User: How can a small helical binder grip a surface that mixes acidic and basic side chains with a hydrophobic patch? The target is a DUF1643 domain-containing protein from Bacillaceae.

Target sequence: MNVNVNKCIPYPAGCIVQNISPIGDVNKRYSLEVAIDSNTSIDKSMATVIMMNPSKATKICSDDTVNKVLRFFKKYKNIPIKKVTILNLFPYYETDSAELAKYVDNNDSNDLQENINRFENYINECDLIVLAWGDVPSGFSAKTHNEYVKKTMDIITAAQKKNVVYVFKDNRFAKNQIITQKQRPRHPNRITLDDLYKIQSYSFDRDLLKIKLT

Starting minibinder: MSRKEGRLLTDEQIEEALQKLGEMKQKLKQQVKEENKNGKPTPEQQRILDIIFETKIFLYQYAQA

Folding the sequences together gives this model.
């Protein structure tokens, strides 16, 4: 029984969904574009945030994760942001990691390929990128997670955007804890969103991402 | 007294610089879109975009000091 399926959490005041793709799909979301600032007096930046998979947010109803990210950017003064695009390593609406793994393993590659194909345009057009997909969740293939992390980072490198890559910072953590011990950017739900921290560089040890912080 | 008094740049000068940097960004992005074969900046164009972005961050932080 899922009595909360129809609960609608509003987007924060002043946030306007400009696009969601696909439109009206109950099973997947490739991209969510949200305008967060109506003030047009100065040029402001566009951020692309890349997480693990969508939770619940649609065009009309948000979720707690999306709102936490949007509220962070609405108040963040160090880099004023006018638009946030949310992408995901995997496009499926699913909160259970073992079920998500089944969708990824059993779904034809068209959804996964269509998802990753959309990254290029958003990454090319944005001013900064925030990595936020977290550790490999329980019941999910580390090999598959690493594969799509690598595809994502290869797109960022090909777009020449490696100098504008950030992670969320929780001020409770020392520098060496800003990312996880497994070299993963922390997911917004696991931390307080206090700041953005710039990635100095990244590389791969075989299929494992290694992040160097500034 | 305002903590902005005695700064090298006034709020008006900072806003003017940010507007000019925004215009430079848009002009370069438009040039990339119209003139580059694949619609992507060359390494030199990307370096300029990076410098514009870093300068805007500096100015935003300076304005908050």
């Amino acid at each position: 029984m899922n009595v909360n399926v129809n609960k609608c959490i509003p987007y924060p005041a002043g946030c306007i969904v400009q696009n969601i793709s696909p439109i009206g799909d109950v099973n997947k979301r490739y991209s969510l574009e949200v305008a967060i600032d109506s003030n047009t007096s100065i040029d402001k930046s566009m951020a692309t945030v890349i997480m693990m998979n969508p939770s619940k947010a649609t065009k009309i109803c948000s979720d707690d994760t999306v709102n936490k990210v949007l509220r962070f950017f609405k108040k963040y003064k160090n880099i004023p942001i006018k638009k946030v695009t949310i992408l995901n390593l995997f496009p499926y609406y699913e909160t259970d990691s073992a079920e998500l793994a089944k969708y990824v393993d059993n779904n034809d590659s068209n959804d996964l390929q269509e998802n990753i194909n959309r990254f290029e345009n958003y990454i090319n057009e944005c001013d900064l990128i925030v990595l936020a997909w977290g550790d490999v969740p329980s019941g999910f293939s580390a090999k598959t997670h690493n594969e799509y992390v690598k595809k994502t980072m290869d797109i960022i490198t090909a777009a020449q955007k490696k100098n504008v890559v950030y992670v969320f910072k929780d001020n409770r953590f020392a520098k060496n804890q800003i990312i996880t011990q497994k070299q993963r950017p922390r997911h917004p739900n696991r931390i307080t969103l206090d700041d953005l921290y710039k990635i100095q560089s990244y590389s791969f040890d075989r299929d494992l991402l290694k992040i160097k912080l500034t | 007294m305002s903590r902005k008094e005695g700064r090298l740049l006034t709020d008006e000068q900072i806003e003017e610089a940010l507007q000019k940097l925004g215009e430079m960004k848009q002009k370069l992005k438009q040039q990339v879109k119209e003139e580059n074969k694949n619609g992507k900046p060359t390494p030199e164009q990307q370096r300029i975009l990076d410098i514009i972005f870093e300068t805007k961050i500096f100015l935003y932080q300076y304005a908050q000091a």

Model: It has to cover nonpolar surface while finding partners for the polar groups it shields from water. Every structure and outcome here is computed, not measured.

User: The first trial is Gln26Asn + Tyr60Arg + Gln61Arg. Binder Tyr60 rests on target Pro80, while the glutamines graze target Asp43 and Asn78. Would this hurt the binder's grip?

Model: No, predicted binding holds steady. Arg60 lies against target Asn78 and Pro80, and Arg61 forms a salt bridge with target Asp195, but binder Lys25 loses its bridge to target Asp127. Gains and losses may cancel. The starting design remains the current lead.

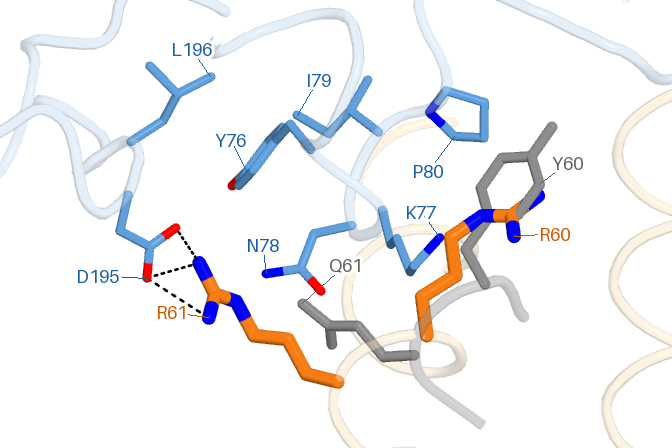
Tyr60Arg + Gln61Arg near target Asn78, Pro80 and Asp195, with old side chains gray, new ones orange and target residues blue. Only one of the repeated predictions is pictured each time, with dashes for its possible hydrogen bonds; the discussion ignores those that don't recur across predictions.

User: Binder Gly22 skims target Asp43, Phe53 nestles among target Ile79, Asp127, Leu128, Val164 and Tyr166, and binder Ile57 also covers Ile79. Can Gly22His + Phe53Thr + Ile57Asn be regarded as beneficial?

Model: No, it is predicted to be highly detrimental, and no reliable bound arrangement emerges. Smaller polar side chains probably leave the hydrophobic patch poorly covered, though His22 could also contribute.

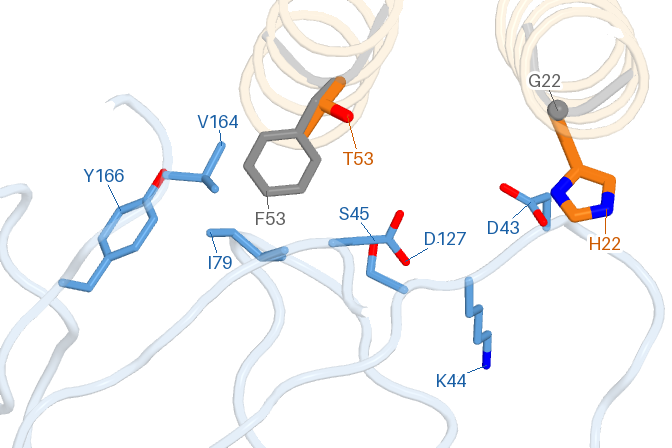
Phe53Thr + Gly22His, overlaid on the earlier pose, near target Asp43, Ile79, Val164 and Tyr166.

User: Binder Asp50 brushes target Asn163 and Val164, Lys56 pairs with target Asp43, and Tyr60 meets target Pro80. Is Asp50Leu + Lys56Arg + Tyr60His an improvement on the current lead?

Model: No, it is predicted to be roughly equal, and is not kept. Leu50 contacts target Asn163, Arg56 hydrogen-bonds to the backbone of target Asp43, and His60 stays on target Pro80. Both salt bridges to Asp43 disappear, perhaps offset by new packing against target Ile42.

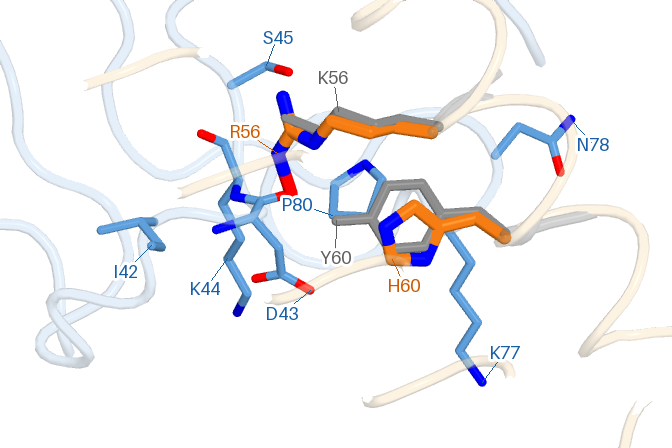
Tyr60His + Lys56Arg beside target Asp43, Lys44 and Pro80.

User: In the binder's loop, Lys40 pairs with target Glu120, and the backbone of Pro41 hydrogen-bonds to target Gln160. Leu28, in its first helix, makes no lasting contact. Would Leu28Ile + Lys40Arg + Pro41Ser tighten or loosen the grip?

Model: Tighten it, according to the prediction, and this becomes the current lead. Arg40 keeps the salt bridge and also lies against target Ala158 and Ala159, while binder Lys25 gains a hydrogen bond to the backbone of target Lys44. Ser41 only grazes target Gln160, and Ile28 has no steady partner. Arginine's broad, flat end plausibly adds packing, but no single replacement can take the credit.

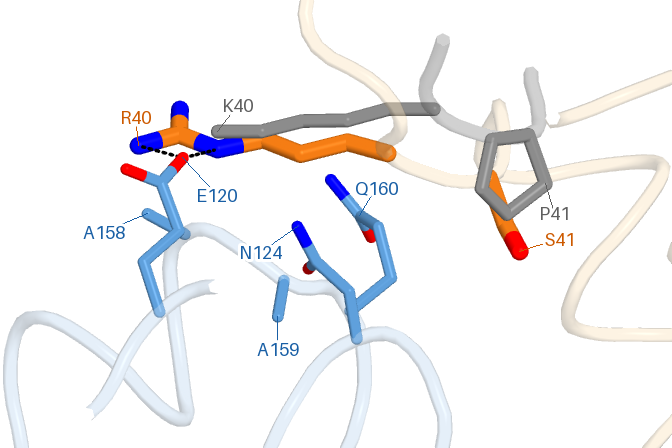
Lys40Arg + Pro41Ser near target Glu120, Ala158, Ala159 and Gln160.

User: Pro43, early in the binder's second helix, leans on target Gln160. Would Pro43Ser hurt the grip?

Model: Yes, it is expected to weaken binding. Serine hardly reaches Gln160, binder Arg40 loses target Glu120 and Ala158, and binder Gln46 leaves target Lys161. Proline's rigid ring may help position the neighboring loop.

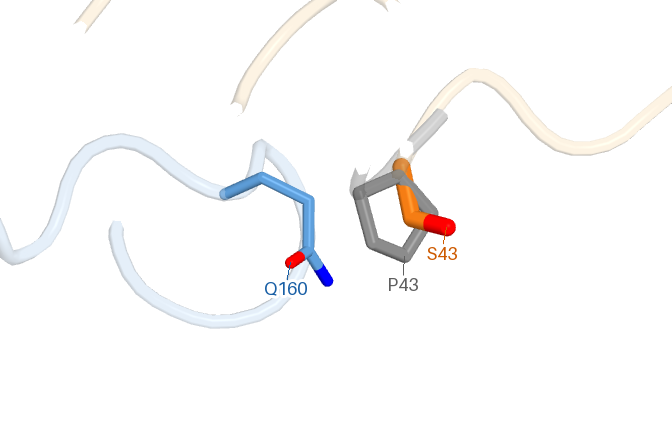
Pro43Ser beside target Gln160.

User: Binder Lys25 bridges target Asp43 and Asp127 and bonds to the target's Lys44 backbone. Binder Lys56 also pairs with Asp43, while binder Tyr60 bonds to that aspartate's backbone and touches target Pro80. Is Lys25Phe + Lys56His + Tyr60Ala beneficial?

Model: No, the computed effect is severely detrimental, and the binder cannot be placed with confidence. Removing two positive charges from an acidic region is a likely cause, possibly compounded by losing the tyrosine ring.

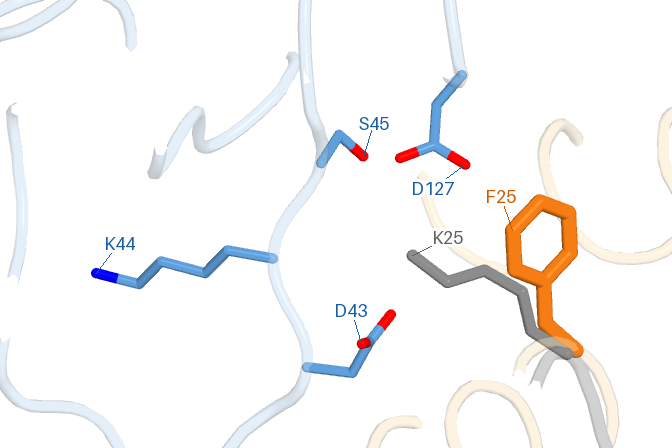
Lys25Phe, overlaid on the earlier pose, near target Asp43, Lys44 and Asp127.

User: Binder Gln26 and Asp50 hydrogen-bond to target Asp43 and Asn163 respectively, and binder Phe53 covers the hydrophobic patch. Does Gln26Arg + Asp50Pro + Phe53Trp improve on the current lead?

Model: No, the prediction is a large step backward. Arg26 pairs with target Asp43 and Trp53 hydrogen-bonds to target Tyr166, but Pro50 loses the Asn163 bond, and binder Lys25, Arg40 and Pro43 all shed contacts. Proline within a helix may distort it, and the bulkier tryptophan may alter how the binder sits.

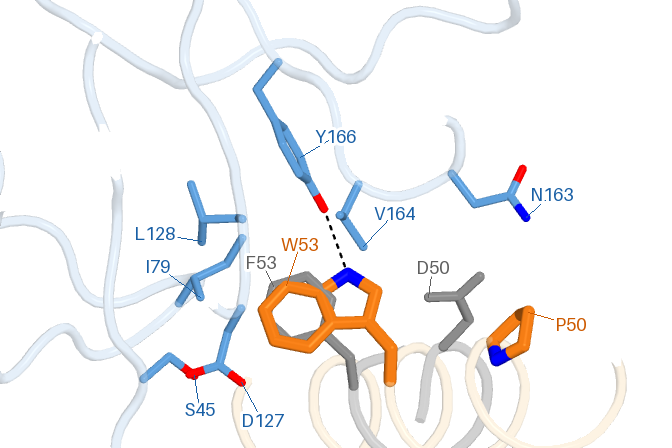
Phe53Trp + Asp50Pro near target Ile79, Asn163, Val164 and Tyr166.

User: Ala63, near the end of the binder's second helix, has no persistent target contact. Would Ala63Leu tighten or loosen the grip?

Model: It is predicted to tighten it, so the replacement joins the current lead. Leucine makes no persistent contact either, so the contacts do not explain the gain.

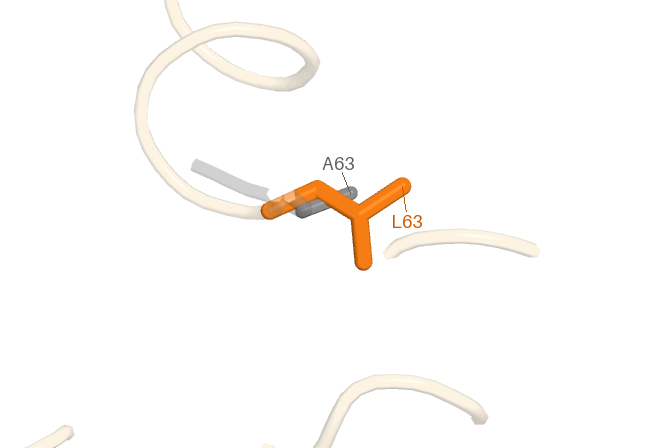
Ala63Leu, with no target residue close enough to draw.

User: Binder Gly22 skims target Asp43, and Gln46 rests on target Gln160 and Lys161. Binder Arg40 pairs with target Glu120 and lies across target Asn124, Ala158 and Ala159. Would Gly22Lys + Arg40Tyr + Gln46Asp hurt the grip?

Model: Yes, modelled binding weakens greatly, with no dependable placement of the binder. Tyrosine cannot supply arginine's salt bridge, which may matter, but the other replacements could share the blame.

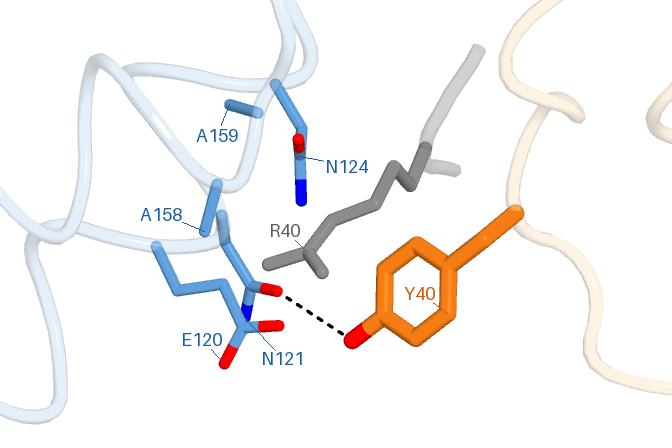
Arg40Tyr near target Glu120, Asn124, Ala158 and Ala159.

User: Next is Gln19Glu + Arg40Val + Asp50Glu. Binder Gln19 brushes target Ser41, Arg40 holds target Glu120 and its neighbors, and Asp50 bonds to target Asn163. Can this be regarded as beneficial?

Model: No, it is predicted to be detrimental. Val40 retains only target Ala159, Glu50 rests on target Asn163 and Val164 without the hydrogen bond, and Glu19 has no steady partner. Binder Phe53 also loses target Val164 and Tyr166. Valine's short reach and lack of charge probably contribute.

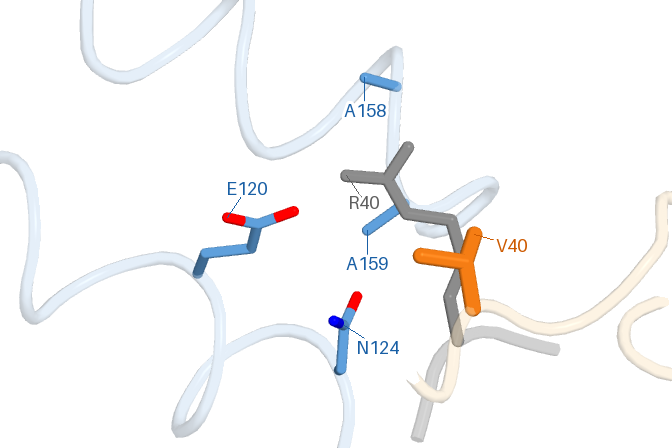
Arg40Val near target Glu120, Asn124 and Ala159.

User: Binder Lys25 holds target Asp43, Lys44 and Asp127. Binder Lys29 also pairs with Asp127 and bonds to the backbone of target Glu125, while Pro43 meets target Gln160. Is Lys25Gln + Lys29Tyr + Pro43His an improvement?

Model: No, it is a major predicted setback. The binder shifts: Gln25 just grazes target Asp127, Tyr29 skims target Asn124, Cys126 and Lys161, and His43 finds no lasting contact. Losing both charged partners of Asp127 plausibly unmoors the first helix.

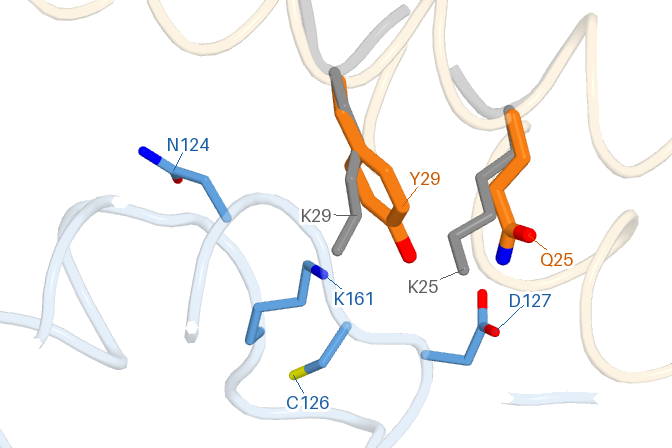
Lys29Tyr + Lys25Gln, with the old binder overlaid on the new pose, near target Asn124, Cys126, Asp127 and Lys161.

User: Binder Gln19 brushes target Ser41, Ile57 covers target Ile79, and Gln61 rests on target Asn78. Would Gln19Arg + Ile57Thr + Gln61Ile tighten or loosen the grip?

Model: Loosen it considerably, by prediction. Arg19 has no steady partner and Ile61 keeps target Asn78, but Thr57 scarcely reaches target Ile79. Lost nonpolar packing is a reasonable suspect, consistent with the trial containing Ile57Asn, although neither isolates that position.

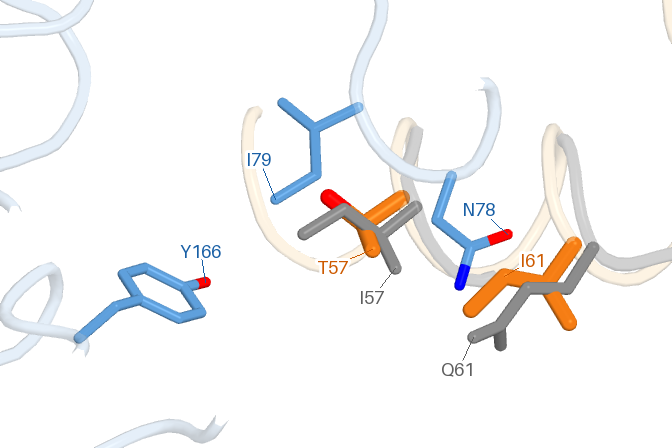
Ile57Thr + Gln61Ile near target Asn78, Ile79 and Tyr166.

User: Binder Pro43 still leans on target Gln160. Would Pro43Arg hurt the grip?

Model: Yes, predicted binding falls sharply. Arginine keeps the Gln160 contact, yet binder Asn38 loses its backbone hydrogen bond to target Asn124, and binder Arg40 loses target Glu120 and Ala158. Together with Pro43Ser, this suggests that proline's effect on loop shape matters more than simply touching Gln160.

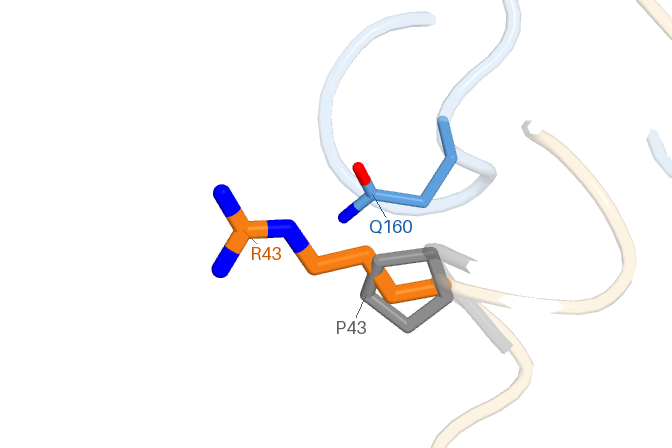
Pro43Arg beside target Gln160.

User: Binder Lys29 holds target Glu125 and Asp127, Arg40 pairs with target Glu120, and Phe53 occupies the hydrophobic patch. Can Lys29Arg + Arg40His + Phe53Tyr be considered beneficial?

Model: No, it is computed to be strongly detrimental. Arg29 keeps its salt bridge but approaches the like charge of target Lys161. His40 hydrogen-bonds to target Glu120 in place of the salt bridge, and Tyr53 bonds to target Tyr166 but loses target Ile79. The new hydrogen bonds apparently cannot repay poorer charge pairing and packing.

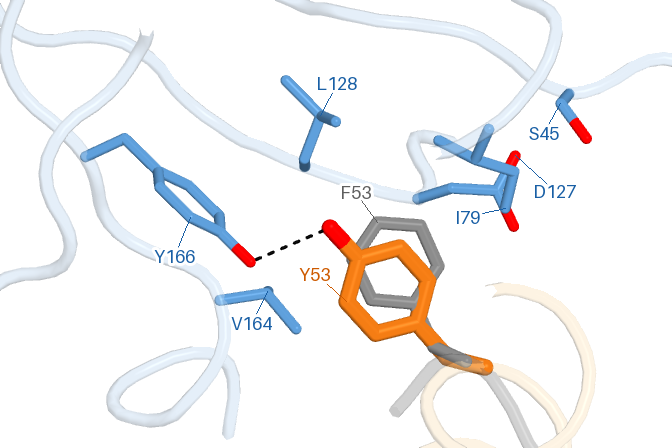
Phe53Tyr among target Ile79, Leu128, Val164 and Tyr166.

User: Binder Lys25 bridges target Asp43 and Asp127 and bonds to the backbone of target Lys44. Does Lys25His alone improve on the current lead?

Model: No, it is predicted to be far worse. Histidine only brushes target Asp127, and even the binder's loop loses its bonds to target Glu120 and Asn124. Shorter and mostly uncharged, histidine probably cannot span the two aspartates.

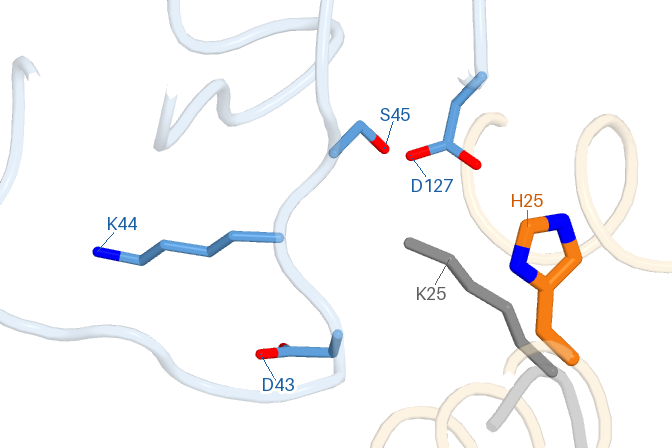
Lys25His near target Asp43, Lys44 and Asp127.

User: Which design comes out best overall?

Model: The one carrying Leu28Ile + Lys40Arg + Pro41Ser + Ala63Leu. It is predicted to bind far better than the start, with a confidently modelled interface.

Final sequence: MSRKEGRLLTDEQIEEALQKLGEMKQKIKQQVKEENKNGRSTPEQQRILDIIFETKIFLYQYLQA

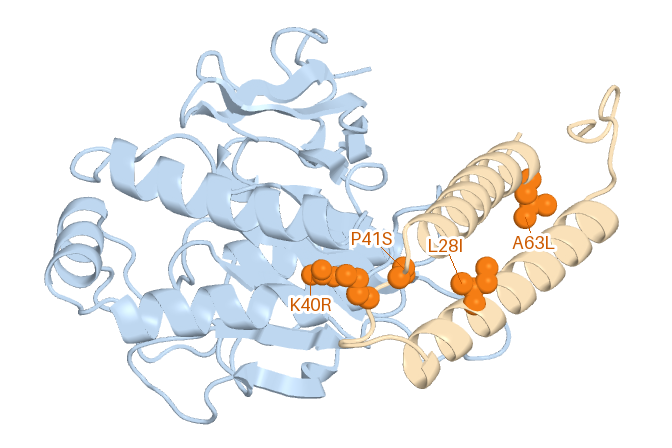
The final complex, with the target pale blue, the binder pale orange and side chains that differ from the start as orange spheres.

User: What does this target want from a binder?

Model: The predictions favor long, positive side chains facing target Asp43 and Asp127. The evidence is clearest for binder Lys25, with Lys29 and Lys56 supporting it. Over the patch around target Ile79, they favor nonpolar Phe53 and Ile57 on the binder, though these positions change only alongside others.

Around the binder's loop, they favor Arg40 reaching target Glu120, and Pro43, which appears to hold it in place. Binder Leu63 helps for reasons the contacts leave open, while positions 60 and 61 tolerate some variety.

They argue against neutral residues at binder positions 25 and 40, replacing Pro43, small polar groups over the hydrophobic patch and, probably, proline in the middle of the second helix.